# Mutating a helical minibinder against CheW

The target was CheW from Spartinivicinus, a coupling protein of bacterial chemotaxis, and the sequence used may cover only one domain. The site consisted mostly of strands, with a short helical stretch and adjoining loops.

Target sequence: MITTHQPAAPEQKTLATLVEGRYVLHFMVADVQCCLPVDHIKRIITLADLFKTPKAPSYMVGMLNLHGQAIPIIDPCMYLQLGTPKPYSIETTIIICRYNKHLFGIAVGQVMDIDILGSENLQYIESKHSPFIGTVNFNKTISFILDVKYLAQSCETI

Starting binder, 66 residues: SIKEILKKMDLKKEKNQEFLLGIGAAVKDDPELKKKFKEIIEELIEQTDDKTVKAILKFYRYKISQ

Folding the sequences together gives this model.
Amino acid sequence: MITTHQPAAPEQKTLATLVEGRYVLHFMVADVQCCLPVDHIKRIITLADLFKTPKAPSYMVGMLNLHGQAIPIIDPCMYLQLGTPKPYSIETTIIICRYNKHLFGIAVGQVMDIDILGSENLQYIESKHSPFIGTVNFNKTISFILDVKYLAQSCETI
Amino acid sequence: SIKEILKKMDLKKEKNQEFLLGIGAAVKDDPELKKKFKEIIEELIEQTDDKTVKAILKFYRYKISQ
């Protein structure tokens, strides 16, 4: 008989280490509610002037100059194929993320709240190829926990 | 006061968030001042109606507590 309490695979153990008992920021990506761990966040800012680069991928919004460092900003709706991208505006929020020693940003819609994750709310997604590591309930809605590593891969060719 | 200055700032701008970071650095090694700064942030969270600004303030509350 298979139980839900089997020792976690390495990927599941990593998920529990990254998110359970940690704080996440909730936000909208098009019509999909998402979140990611606050420990991967460097800044939450309004859309600023971005510089275009030639031959950038279609999901790239532009480059942000942060204290002399050029930071690629991506559209996660386009990168993750989560439906129809929304137009950018001065209400668009940039979340600057850190993975390892690399910085990148994502352009998102409404930023909602920061919340702590309890194990009771957390559902794991058991796929190495998914951009989501799990889901959590927030405000009576499912929020998809983004894999920051997966997002960071968008910028490895830039 | 620091609270009054922060209430007047557009905290969604990265430039203005540098002010918060500067205060955090200034109080980093003083537990009493750190506690007072955290209390100011809690008051601003309660008084803010903008969801994005509230999330920004909660983000910095978390960072100060690290």
């Amino acid at each position: 008989m298979i139980t839900t309490h089997q020792p976690a695979a390495p990927e599941q153990k990593t998920l529990a280490t990254l998110v359970e008992g940690r704080y996440v920021l909730h936000f909208m990506v098009a019509d999909v509610q998402c979140c990611l761990p606050v420990d991967h966040i460097k800044r939450i800012i309004t859309l600023a002037d971005l510089f275009k680069t030639p031959k950038a991928p279609s999901y790239m919004v532009g480059m942000l100059n942060l204290h002399g460092q050029a930071i690629p900003i991506i559209d996660p709706c386009m990168y993750l194929q989560l439906g129809t991208p929304k137009p950018y505006s001065i209400e668009t929020t940039i979340i600057i993320c850190r993975y390892n020693k690399h910085l990148f940003g994502i352009a998102v819609g409404q930023v909602m709240d920061i919340d702590i994750l309890g194990s009771e709310n957390l559902q794991y997604i058991e796929s190495k190829h998914s951009p989501f590591i799990g889901t959590v309930n927030f405000n009576k809605t499912i929020s998809f926990i983004l894999d920051v590593k997966y997002l960071a891969q968008s910028c490895e060719t830039i | 006061s620091i609270k009054e200055i922060l209430k007047k700032m557009d905290l969604k701008k990265e430039k203005n968030q540098e002010f918060l970071l500067g205060i955090g650095a200034a109080v980093k090694d003083d537990p009493e001042l750190k506690k007072k700064f955290k209390e100011i942030i809690e008051e601003l969270i309660e008084q803010t109606d903008d969801k994005t600004v509230k999330a920004i303030l909660k983000f910095y509350r978390y960072k100060i507590s690290q």

The binder met the site through its second and fourth helices and the loop before helix 2. Every structure, and every gain, loss or tie described here, was computed rather than measured. Each candidate was made from the best design so far and compared with it. Mutated residues always belong to the binder.

## Helix 4 and its neighbours

The first candidate was E18R+A55V+Y62S+K63N. Glu18 had paired with target Arg43 and His67, while Tyr62 lay against target Tyr23, Val38 and Asp39, hydrogen bonding to the aspartate. Ala55 and Lys63 only grazed the target. Predicted binding was essentially unchanged, and the starting design stayed. Val55 nestled against target Val111, Met112 and Ile114, but Arg18 lost the salt bridge and Ser62 kept only Tyr23. Gains and losses may have cancelled.

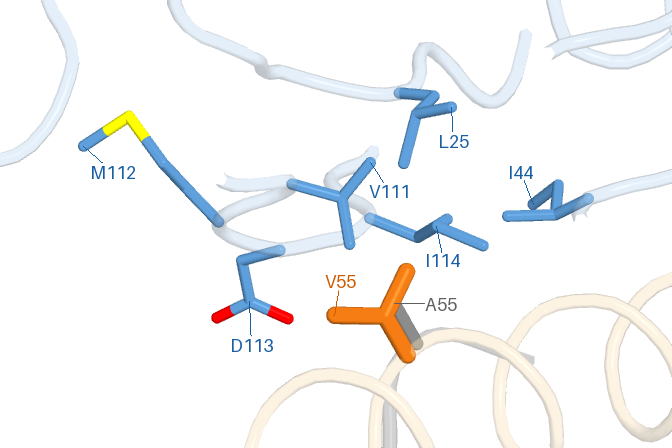
A55V near target Val111, Met112 and Ile114, with the old side chain gray, the new one orange and target residues blue. These views use one predicted model apiece and draw its polar contacts as dashes; the text goes by what most predictions agree on, which may be fewer bonds.

In K54R+F59L, Lys54 had no lasting target contact, whereas Phe59 rested on target Val38, Ile41, Lys42 and Ile44. The modelled interface improved, and both mutations were carried forward. Leu59 kept the hydrophobic partners and let go of Lys42, while Arg54 stayed out of contact. Leucine may fit this patch more comfortably, though neither mutation was tried alone.

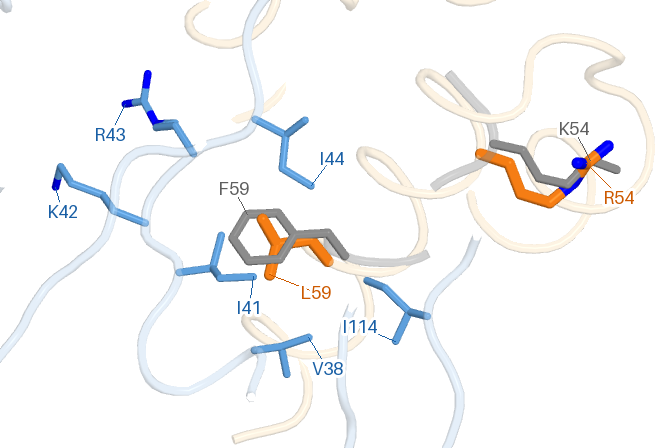
F59L and K54R, with target Val38, Ile41, Lys42 and Ile44.

K58R+L59I altered that leucine and Lys58, which formed a salt bridge with target Asp113 and leaned on Ile114. The pair was predicted to impair binding severely. Arg58 preserved the lysine's contacts, but Ile59 traded target Ile41 and Ile44 for Leu25 and Ile114. Branching close to the backbone may have steered it away from the leucine's niche.

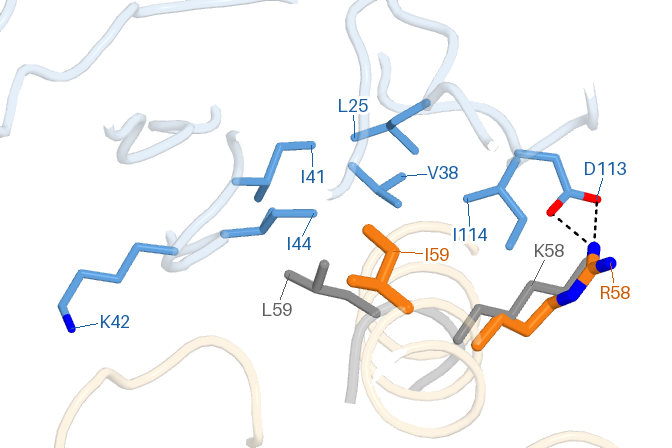
L59I and K58R among target Leu25, Val38, Ile41, Ile44, Asp113 and Ile114.

## Helix 2, helix 4 and the loop

E14A+Q17L+Y62L+K63D spanned both contacting helices. Glu14 had a salt bridge to target Arg43, a hydrogen bond to His67 and contact with Ile45 and Leu66. Gln17 and Lys63 bonded to the target backbone at Ile44 and Ile41 respectively, and Tyr62 still reached Asp39. Predicted binding was greatly reduced. The binder could not be placed reliably, so the loss of those polar anchors was only a plausible explanation.

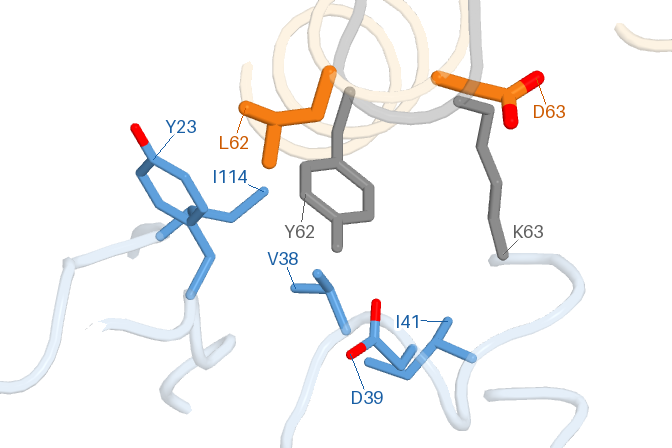
Y62L and K63D beside target Tyr23, Val38, Asp39 and Ile41.

Next came I56W+K63Y, at the binder's contacts with target Ile44 and the Ile41 backbone respectively. The modelled interface deteriorated sharply, leaving no dependable arrangement to inspect. The aromatic rings may have been too bulky for these positions.

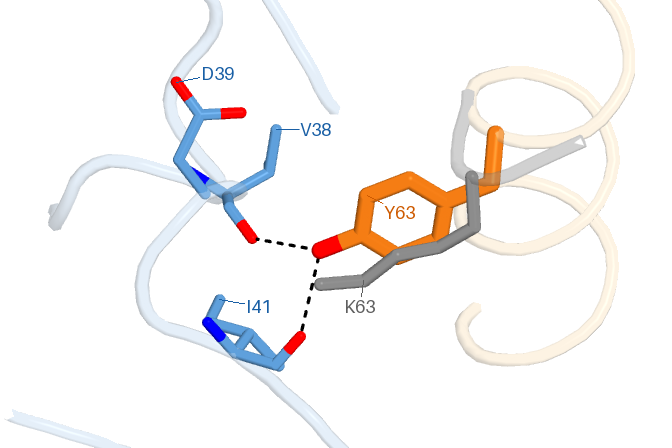
K63Y with target Val38, Asp39 and Ile41.

K12H+E14Y+K51S+L59K included Lys12, bonded backbone to backbone with target Thr46, and Lys51, which brushed target Gln110, Val111 and Met112. It also replaced Glu14 beside target Arg43 and Leu59 on the hydrophobic patch. Predicted binding fell steeply, and the binder's position was uncertain. A charge at 59 would be costly to bury, although any of the mutations could have contributed.

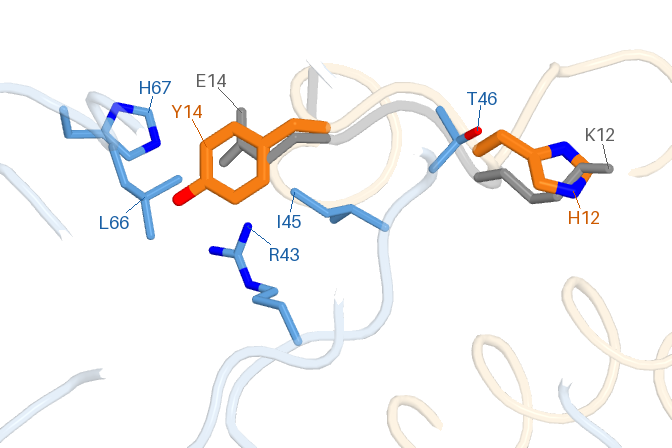
E14Y and K12H laid onto the earlier design's pose, near target Arg43, Thr46 and His67.

K12P+K13V was confined to the loop, where Lys12 held target Thr46 and Lys13 had no steady partner. It was predicted to impair binding greatly. Neither new residue engaged the target, and nearby Glu14 lost its hold on target Arg43, Leu66 and His67. Proline lacks an amide hydrogen and restricts the backbone, so it may have disrupted the Thr46 pairing and shifted the start of helix 2.

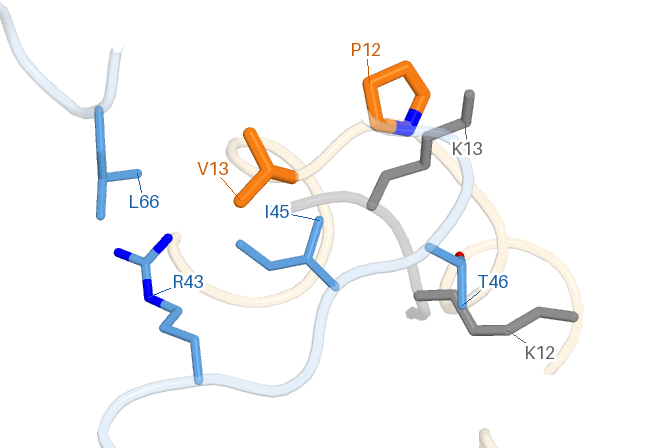
K12P and K13V, with the old binder laid onto the new pose, near target Ile45 and Thr46.

K51W+T52D changed residues that only skimmed the target, Lys51 near Met112 and Thr52 near Ile44, Thr93 and Val111. Predicted binding was reduced. Yet Trp51 settled on Met112 and Asp52 hydrogen bonded to Thr93. These new contacts did not explain the decline, though placing a carboxylate near hydrophobic residues might have carried a cost.

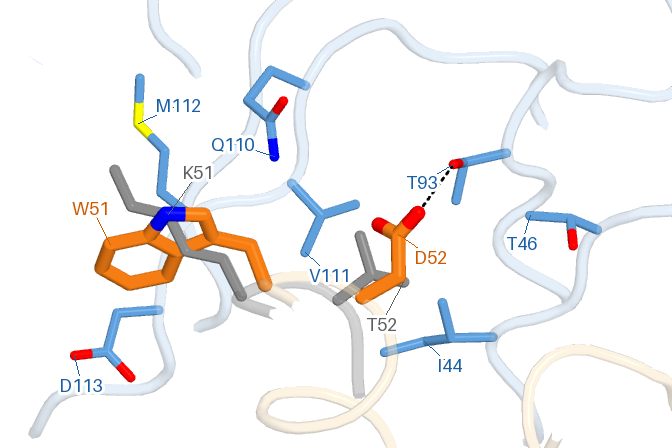
K51W and T52D with target Thr93, Val111 and Met112.

E14F+K51F+K58N+K63R replaced the salt-bridge partners of target Arg43 and Asp113 (Glu14 and Lys58), the peripheral Lys51 and the backbone-bonding Lys63. The modelled interface deteriorated badly. Phe14 spread over target Arg43, Ile45, Leu66 and His67, Phe51 remained marginal, and Arg63 bonded to the backbone of target Ile41 and Lys42. However, both salt bridges vanished, Leu59 left target Ile41 and Tyr62 loosened against Asp39. The added contact apparently could not compensate.

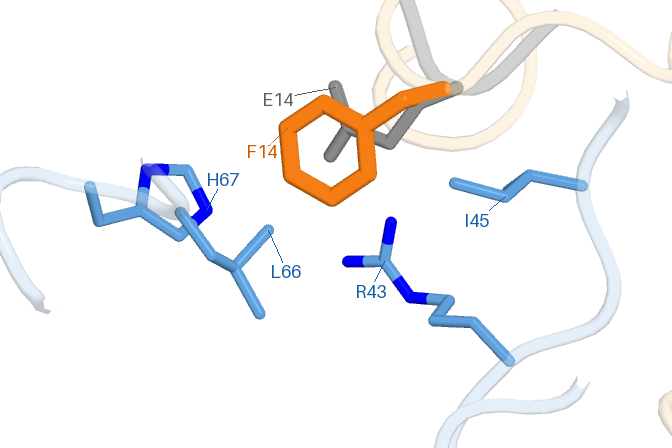
E14F with target Arg43, Ile45, Leu66 and His67.

## Around target Val38 and Ile44

Y62H+K63L changed the tyrosine on target Tyr23, Val38 and Asp39 and the lysine bonded to the Ile41 backbone. A large drop in predicted binding followed. His62 kept Tyr23 and Val38 but lost Asp39, while Leu63 found no partner. Serine at 62 had also lost Asp39 in a candidate that held level, so the missing backbone bond may have mattered more here, although that candidate had replaced Lys63 too.

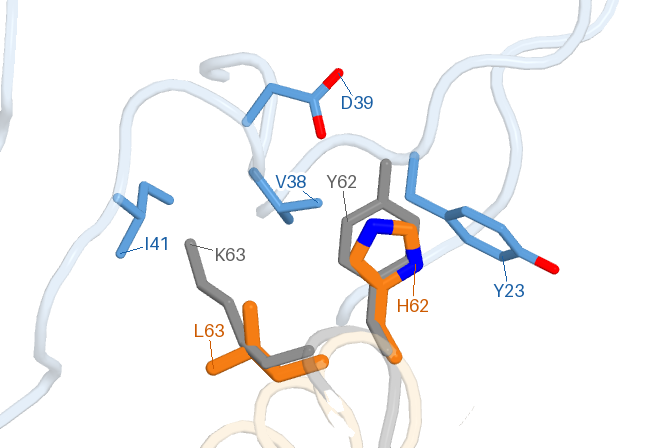
Y62H and K63L beside target Tyr23, Val38, Asp39 and Ile41.

I56L+L59R altered Ile56 and Leu59, which both touched target Ile44, with Leu59 also covering Val38 and Ile41. Predicted binding was much reduced, and no trustworthy complex emerged. As with lysine, a charged side chain at 59 probably suited this nonpolar surface poorly.

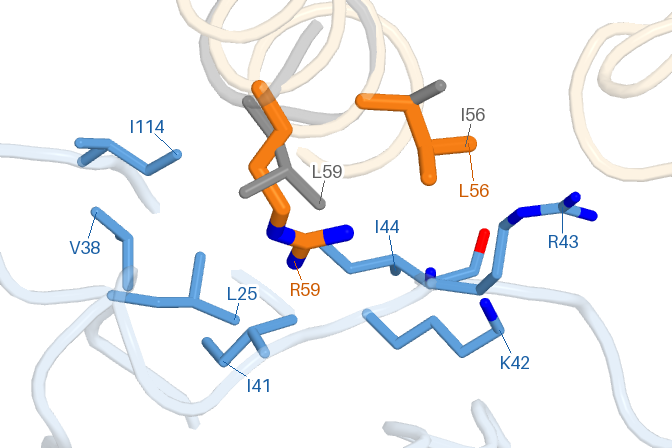
L59R and I56L laid onto the earlier design's pose, near target Val38, Ile41 and Ile44.

In Q17N+I56V+Y60F+Y62I, Gln17 had bonded to the backbone of target Ile44 and Ile56 had touched its side chain. Tyr60 had no stable target contact, and Tyr62 reached target Tyr23, Val38 and Asp39. The combination was predicted to improve binding and became the best design so far.

Asn17 kept the backbone bond, added one to target Arg43 and touched Ile45. Val56 retained Ile44, Ile62 retained Tyr23 and Val38, and Phe60 stayed clear. Binder Leu21 now met Arg43, Lys12 strengthened its hydrogen bonding to Thr46, and Lys63 reached the Val38 backbone, while Glu14 lost its bonds to Arg43 and His67. Shorter side chains may have let the helices sit closer, but no single mutation could be credited.

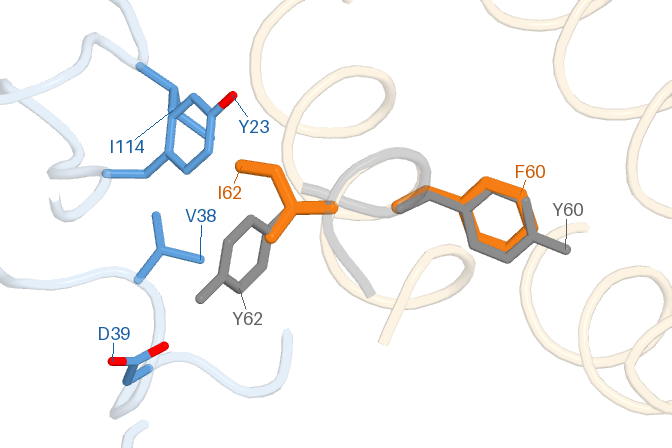
Y62I and Y60F with target Tyr23, Val38 and Asp39.

## Around target Arg43 and beyond the contact surface

N17Y+L21D replaced the asparagine engaging target Arg43, Ile44 and Ile45 and the leucine against Arg43. The modelled interface deteriorated greatly. Tyr17 merely leaned on Arg43, and Asp21 hardly reached it despite the opposite charge. Glu14 regained its polar bonds but left target Ile45, and Lys63 lost the Val38 backbone. Losing the asparagine's hydrogen bonds was a likely contributor.

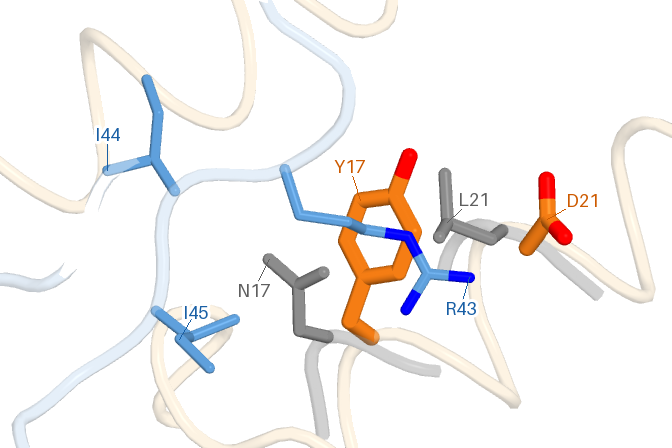
N17Y and L21D near target Arg43, Ile44 and Ile45.

E14R+N17F+E18D+L59N changed Glu14 on target Ile45 and Leu66, Asn17 at Arg43 and Ile44, Glu18 at His67, and Leu59 on the hydrophobic patch. It was predicted to impair binding heavily, and the docking became unreliable. Plausibly, position 17 had lost its hydrogen-bonding ability just as position 59 had become too polar.

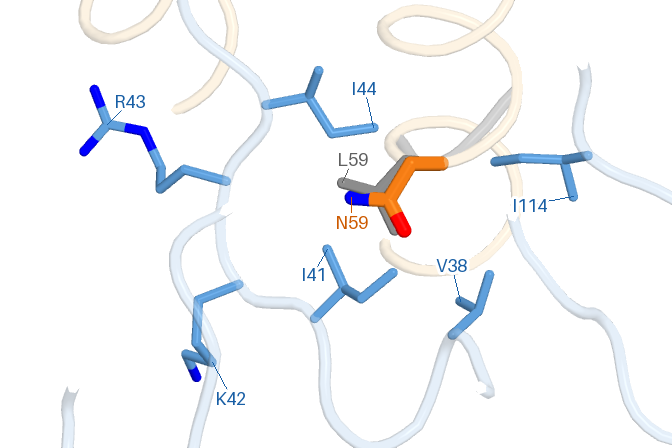
L59N laid onto the earlier design's pose, near target Val38, Ile41 and Ile44.

G22E+E32V involved Gly22 in helix 2 and Glu32 in helix 3, neither in steady contact with the target. Predicted binding improved, and both mutations were kept. The new residues also stayed off the target, so contacts offered no explanation. Replacing glycine may have stabilized helix 2.

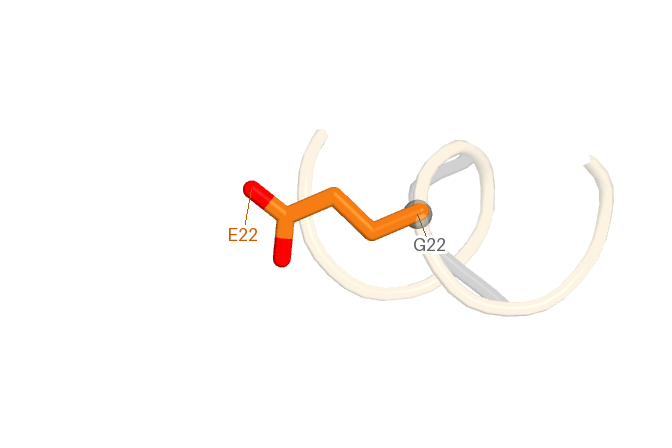
G22E, with no target residue close enough to be drawn.

I2L+E18D changed Ile2, away from the interface in helix 1, and Glu18, which now had a salt bridge to target Arg43 and both touched and hydrogen bonded to His67. Predicted binding was about the same, so neither was adopted. Leu2 made no contact, and Asp18 kept both polar interactions with less surface against His67. The shorter acid seemed adequate.

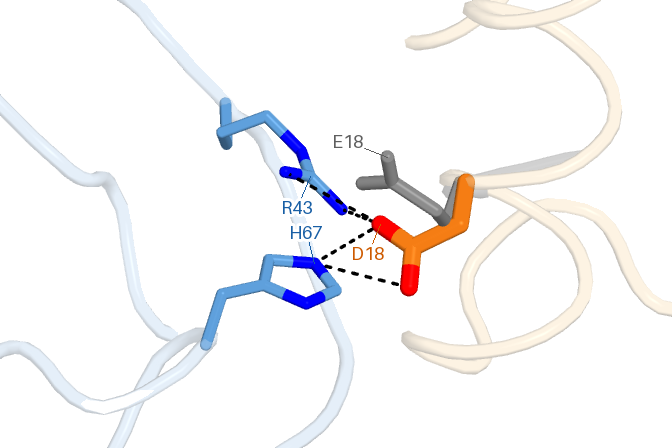
E18D with target Arg43 and His67.

K12Q+N17L+V56R+K58A replaced Lys12 at target Thr46, Asn17 and Val56 on Ile44, and Lys58 at Asp113. Predicted binding was sharply reduced, with no credible placement of the binder. Removing polar anchors while putting a charge against Ile44 was a possible cause.

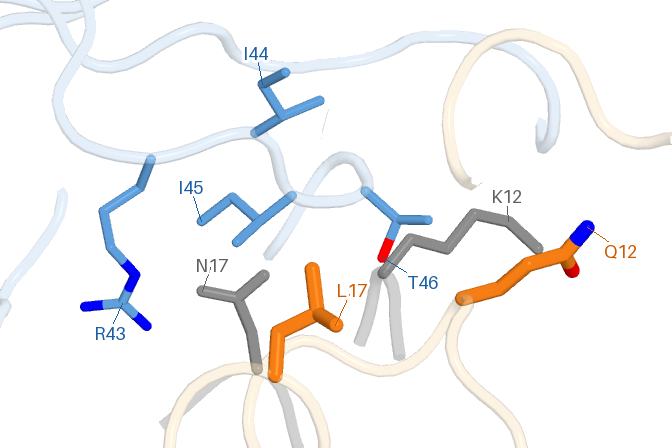
K12Q and N17L laid onto the earlier design's pose, near target Arg43, Ile44 and Thr46.

## The whole interface

The best design overall carried Q17N+G22E+E32V+K54R+I56V+F59L+Y60F+Y62I. Its predicted binding was far better than that of the start, and its interface was modelled with confidence.

Final sequence: SIKEILKKMDLKKEKNNEFLLEIGAAVKDDPVLKKKFKEIIEELIEQTDDKTVRAVLKLFRIKISQ

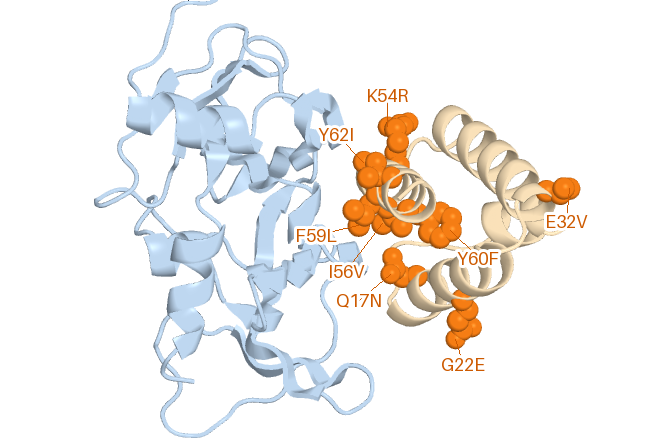
The final complex, with the target pale blue, the binder pale orange and side chains that differ from the start as orange spheres.

The predictions favored modest aliphatic side chains along binder helix 4: Val56 on target Ile44, Leu59 on Val38, Ile41 and Ile44, and Ile62 on Tyr23 and Val38. Lysines flanked this patch, with Lys58 pairing with target Asp113 and Lys63 bonding to the backbone of Val38 and Ile41.

On the other side, they favored an intact backbone pairing between binder position 12 and target Thr46, and a small hydrogen-bonding residue at 17 for target Arg43 and the Ile44 backbone. Binder Glu14 lay on Ile45 and Leu66, Leu21 leaned on Arg43, and either acid served at 18 beside Arg43 and His67.

Candidates fared poorly in the predictions when they carried proline at 12, nonpolar or aromatic residues at 17, tryptophan or arginine at 56, or a polar, charged or beta-branched residue at 59. All of these came with other mutations, so the case for avoiding them was strongest where it recurred, at 17 and 59.